The starting design is an 87-residue minibinder against a HicB family antitoxin from a type II toxin-antitoxin system of Hymenobacter. All structures and binding outcomes described here are computed, not measured.

Target sequence: METLTTDKYGAITGIQVITQLLCDDSGQYVAYCPALELSSYGDTEAEAHYAFEETLAFFKQDVTQRGTLNQLLLALGWQQHSALTTITYNWS

Starting design: NDEEEEENDSPEERAEKKRIMRRIFVNLRMELLQEVIDAGGRVDGEEVIGRRSREMARRAREEGVTSRRLIRRFQRYFRRIVAPLFQ

The binder engages through two helices. Helix 2 lies along the target's helical surface, setting Val26 and Met30 against a patch around target Phe58 and Phe59, while the binder's Lys18, Arg19, Arg22 and Arg29 pair with acidic side chains. Helix 4 covers the target's strands, where binder Tyr77 hydrogen-bonds to target Ser39 and rests against target Ser40 and Tyr41. Each design mutates the binder that leads so far, called the baseline.

## Design 1: R73Q

R73Q is predicted to be tolerated, and the baseline stays. In helix 4, Arg73 leans on target Tyr41, whereas glutamine only grazes target Gln28. A new salt bridge from binder Arg22 to target Glu47 may offset the loss.

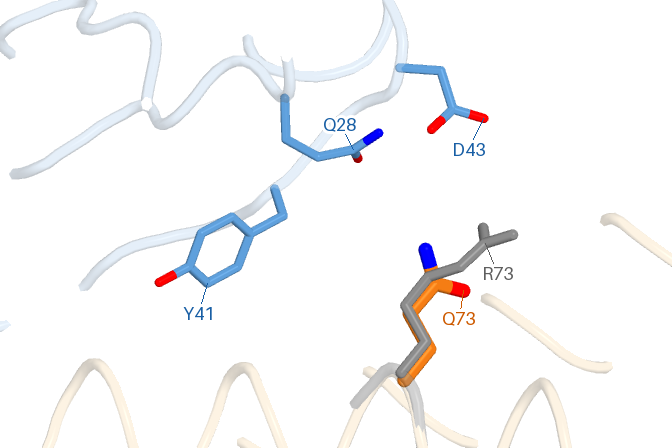
R73Q, with the old side chain in gray, the new one in orange, and target Gln28, Tyr41 and Asp43 in blue. Throughout, dashed lines are the polar contacts of just the one model drawn; some don't hold up in repeat predictions, and the text doesn't count them.

## Design 2: V26W

V26W is computed to be strongly unfavorable. Val26, on helix 2, nestles against target Thr55, Phe58 and Phe59. The tryptophan variant cannot be placed reliably, so its contacts are unknown, but the large ring probably does not fit.

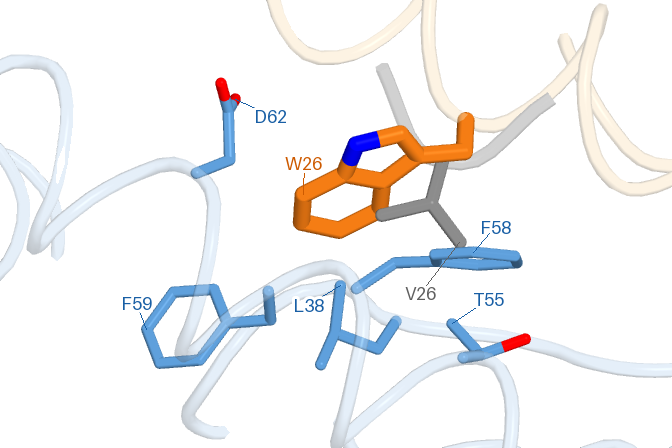
V26W beside target Leu38, Thr55, Phe58, Phe59 and Asp62.

## Design 3: R19V/V26H

R19V/V26H is far inferior by the score. Binder Val19 gives up arginine's salt bridge to target Glu54 and its contact with target Phe58. His26 keeps the target's Phe58 and Phe59 but loses Thr55, and hydrogen bonds to target Asp62 and Gln71 vanish farther along helix 2. Either mutation, or both, could be responsible.

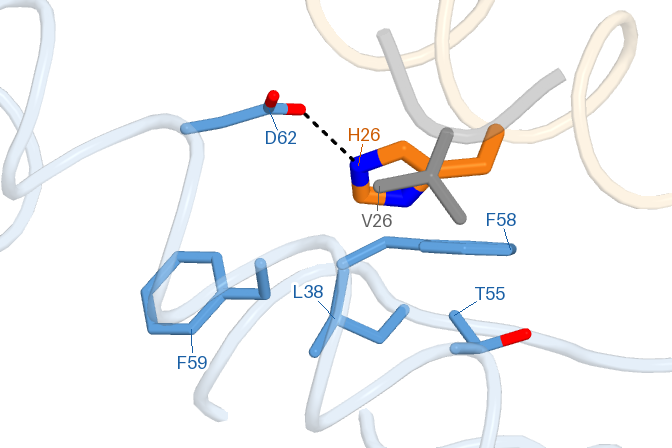
V26H with target Thr55, Phe58, Phe59 and Asp62.

## Design 4: R22W/R73N

The pair R22W/R73N is predicted to be severely damaging. It removes binder Arg22, which touches target Ala51 and pairs with target Glu54, along with Arg73 over target Tyr41. No dependable binding arrangement emerges. The tolerance of R73Q casts suspicion on the bulky, uncharged Trp22, but neither mutation is isolated.

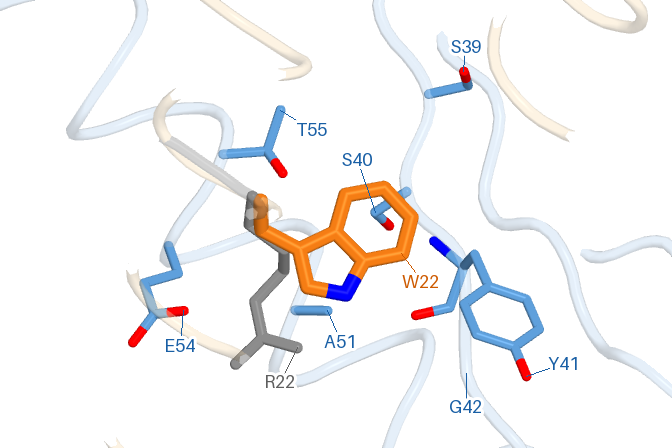
R22W, laid onto the earlier design's pose, near target Tyr41, Ala51, Glu54 and Thr55.

## Design 5: Y77H

Y77H is predicted to be advantageous and enters the baseline. Like tyrosine, histidine at this helix 4 site hydrogen-bonds to target Ser39 and lies against target Tyr41, but it exchanges contact with the target's Ser40 for Val30. Binder Arg22 also reaches target Phe58. The smaller polar ring may seat more comfortably on the strands.

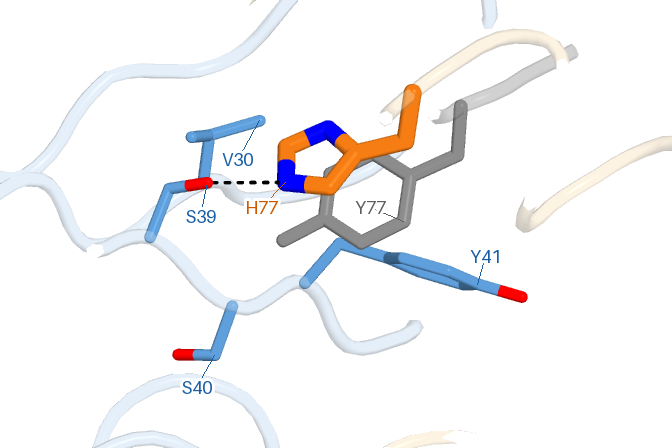
Y77H against target Val30, Ser39, Ser40 and Tyr41.

## Design 6: R19F

By the score, R19F is inferior to the baseline. Phenylalanine preserves the packing of binder Arg19 against target Glu54 and Phe58 but cannot form its salt bridge. An aromatic ring seems a poor substitute for positive charge here.

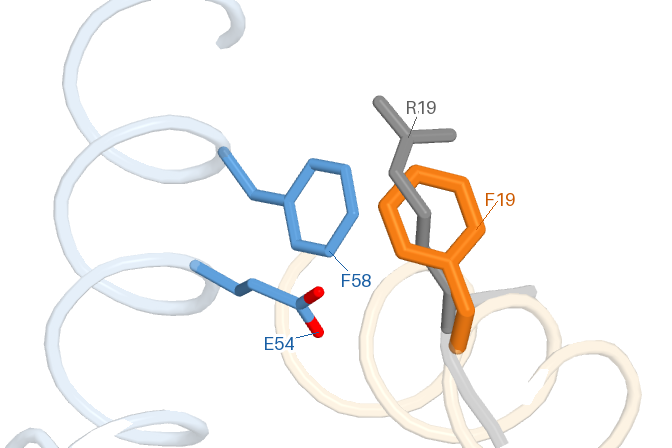
R19F next to target Glu54 and Phe58.

## Design 7: R29F/E31R

R29F/E31R is computed to be neutral and is not kept. On helix 2, Phe29 replaces a salt bridge to target Glu37 with simple packing. Glu31 only brushes target Arg66, and Arg31 puts a like charge near it. Both effects may be small, or they may cancel.

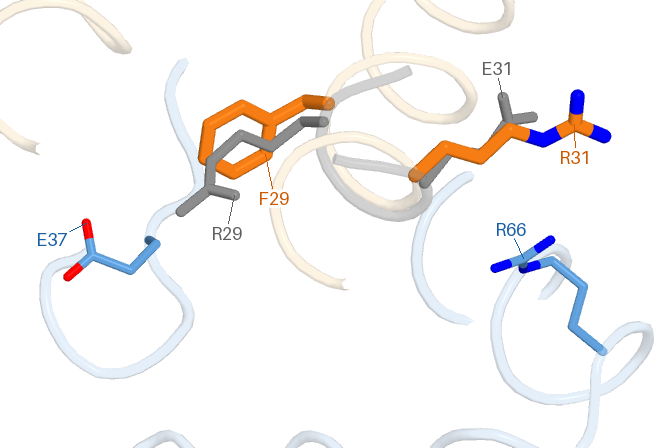
R29F/E31R with target Glu37 and Arg66.

## Design 8: I81Q

I81Q is level with the baseline by the score and is not adopted. In helix 4, isoleucine's packing against target Ser39 becomes a hydrogen bond from glutamine, while binder Arg73 slips off target Tyr41. The site appears to accept polar or nonpolar contact.

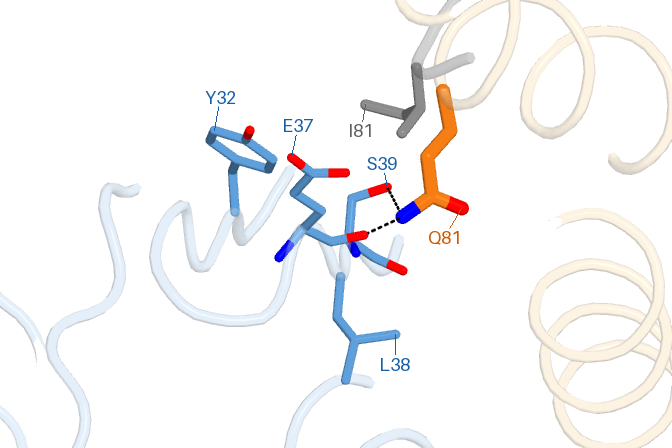
I81Q near target Tyr32, Glu37, Leu38 and Ser39.

## Design 9: I37V/R73L

I37V/R73L is computed to be unfavorable. Shortening Ile37 on helix 2 shifts its contact from target Ala75 to target Gln71. Binder Leu73 still covers target Tyr41 but lacks the salt bridge that arginine makes to target Asp43 in this baseline. The cost cannot be assigned to either mutation alone.

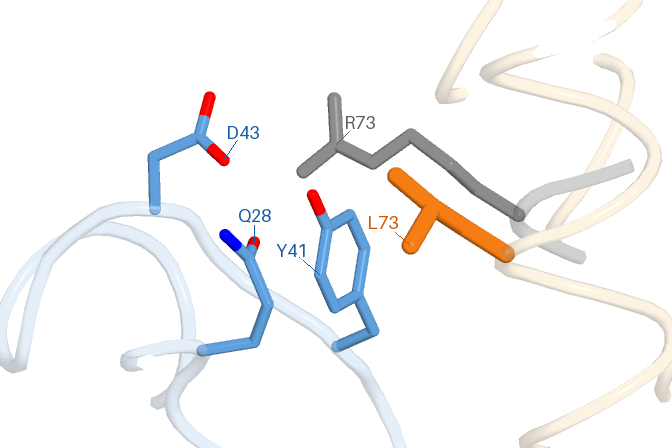
R73L beside target Gln28, Tyr41 and Asp43.

## Design 10: R19M

R19M is predicted to be damaging. Methionine still lies along target Glu54 and Phe58 but makes no salt bridge, and binder Arg73 loses its own to target Asp43. Added packing between binder Arg29 and target Glu37 does not compensate. With R19F, this suggests that position 19 benefits from charge as well as reach.

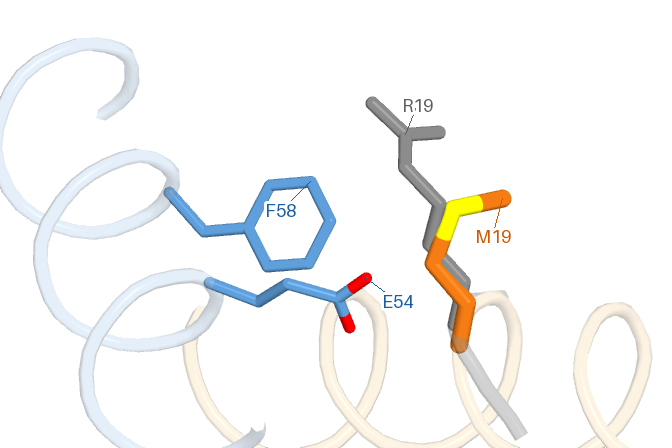
R19M alongside target Glu54 and Phe58.

## Design 11: F74R/H77K

Together, F74R/H77K are computed to be highly unfavorable. Binder Phe74 rests on target Tyr41, whereas arginine finds no lasting partner. Lys77 keeps target Tyr41 but hydrogen-bonds to the target's Gln28 instead of Ser39. Binder Lys18 also loses its salt bridge to target Asp43. Flexible cations may cover these strands less well than rings do.

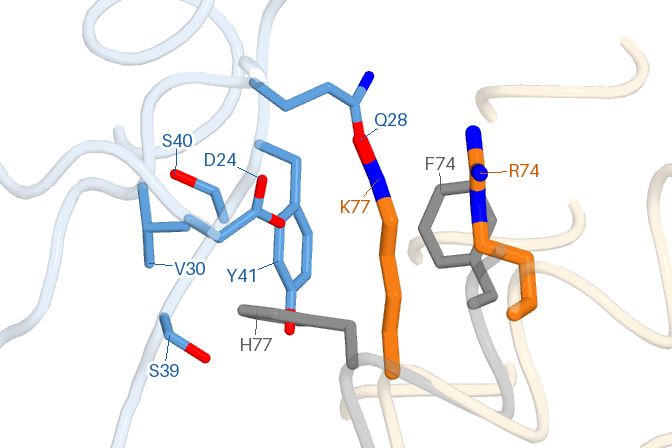
F74R/H77K with target Gln28, Val30, Ser39 and Tyr41.

## Design 12: E31Q/R73Y

E31Q/R73Y is greatly inferior by the score. Binder position 31 still only skims target Arg66. Tyr73 gives up the salt bridge to target Asp43, hydrogen-bonds to target Asp24 and lies against the target's Gln28 and Tyr41. Meanwhile, binder His77 loses its bond to target Ser39. A disturbed helix 4 is a plausible cause, though the mutations are not separated.

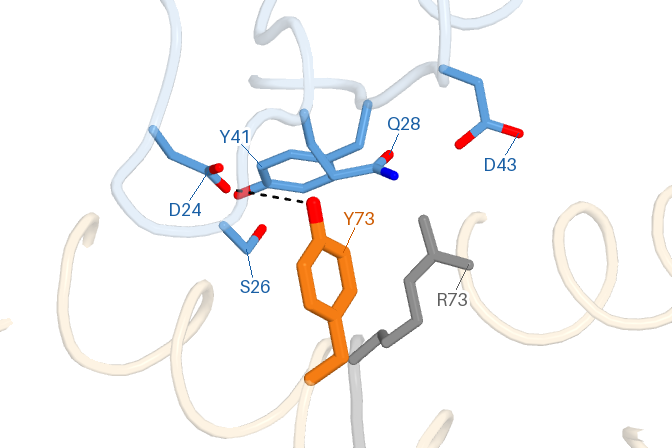
R73Y among target Asp24, Gln28, Tyr41 and Asp43.

## Design 13: Q34M/I81Q

Q34M/I81Q is computed to be favorable, and both mutations are carried forward. On helix 2, Met34 trades a hydrogen bond to target Gln71 for packing across target Thr68, Gln71 and Leu72. Binder Gln81 bonds to target Ser39 and the backbone of target Glu37. Binder Glu31 gains a salt bridge to target Arg66, although helix 4 sheds some packing. Since I81Q alone is neutral, methionine probably supplies the gain, by itself or in cooperation with Gln81.

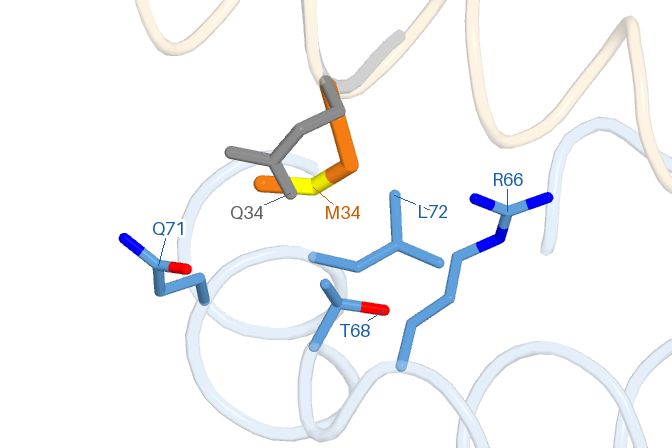
Q34M with target Arg66, Thr68, Gln71 and Leu72.

## Design 14: R23D

R23D is predicted to be very damaging. Both side chains touch target Phe58 from helix 2, but binder Asn27 loses its hydrogen bond to target Asp62. Reversing a charge near this acidic target helix probably outweighs the packing that helix 4 regains.

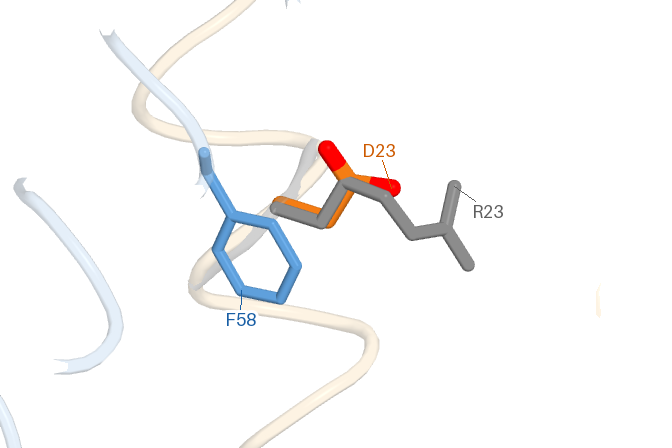
R23D against target Phe58.

## Design 15: Q81D

Q81D is predicted to be tolerated, leaving the baseline unchanged. Aspartate retains the hydrogen bond to target Ser39 and drops the one to the backbone of target Glu37, which therefore looks dispensable.

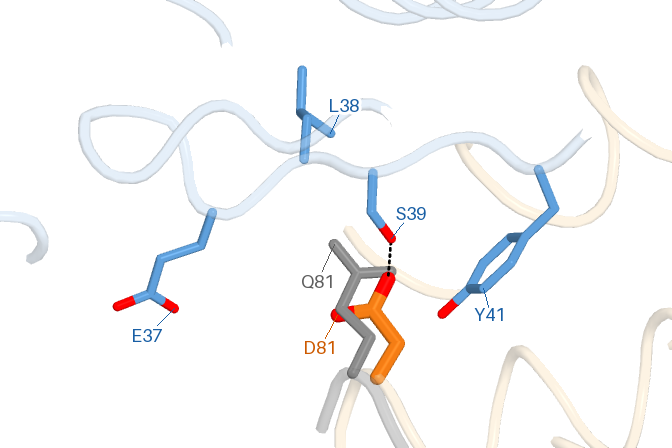
Q81D near target Glu37, Leu38, Ser39 and Tyr41.

## Design 16: R29L

R29L is superior by the score and joins the baseline. Binder Arg29 makes a salt bridge and a backbone hydrogen bond with target Glu37, while leucine scarcely reaches the target's Glu37 and Leu38. These local contacts do not explain the gain. It may come from helix 4, where Arg73 and Phe74 return to target Tyr41 and His77 bonds to target Ser39.

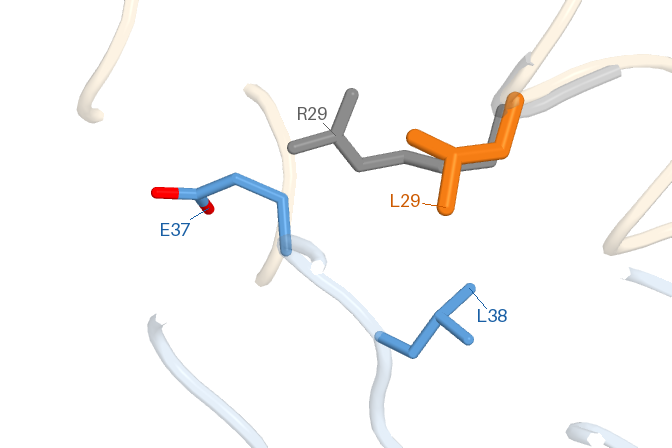
R29L beside target Glu37 and Leu38.

## Design 17: L29M/L70I

L29M/L70I is computed to be neutral and is not retained. Binder Met29 only grazes target Glu37, and Ile70 in helix 4 loses leucine's faint contact with target Tyr41. Both positions appear peripheral in this baseline.

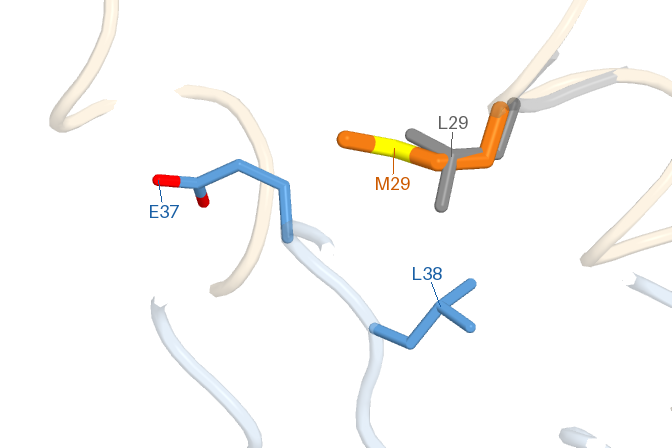
L29M next to target Glu37 and Leu38.

## The resulting binder

The best design carries R29L/Q34M/Y77H/I81Q. It is far superior to the start by the score, and its interface is predicted with confidence.

Final sequence: NDEEEEENDSPEERAEKKRIMRRIFVNLLMELLMEVIDAGGRVDGEEVIGRRSREMARRAREEGVTSRRLIRRFQRHFRRQVAPLFQ

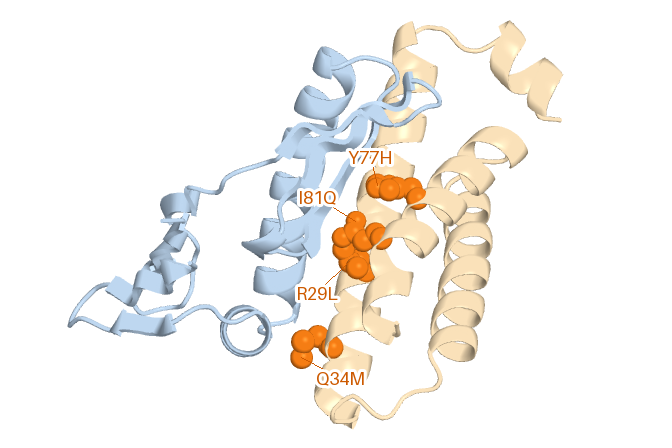
The final complex, with the target in pale blue, the binder in pale orange and side chains that differ from the start as orange spheres.

Along helix 2, the predictions favor a compact Val26 against target Thr55, Phe58 and Phe59. The binder's nonpolar Met30, Leu33, Met34 and Ile37 continue that surface toward target Leu72 and Ala75. Arginines at binder positions 19, 22 and 23 suit the acidic surroundings of target Phe58, although in the final model only Arg22 pairs with target Glu54. Position 29 needs no charge and does well with leucine or methionine.

On helix 4, the predictions favor histidine at 77, bonded to target Ser39, with Arg73 and Phe74 helping to cover target Tyr41. Binder position 73 also tolerates glutamine, and 81 accepts isoleucine, glutamine or aspartate.

The predictions argue against bulk at binder position 26, nonpolar replacements at 19 and aspartate at 23. Tryptophan at 22, tyrosine at 73 and long cations at 74 and 77 are also suspect, though each appears only alongside another mutation.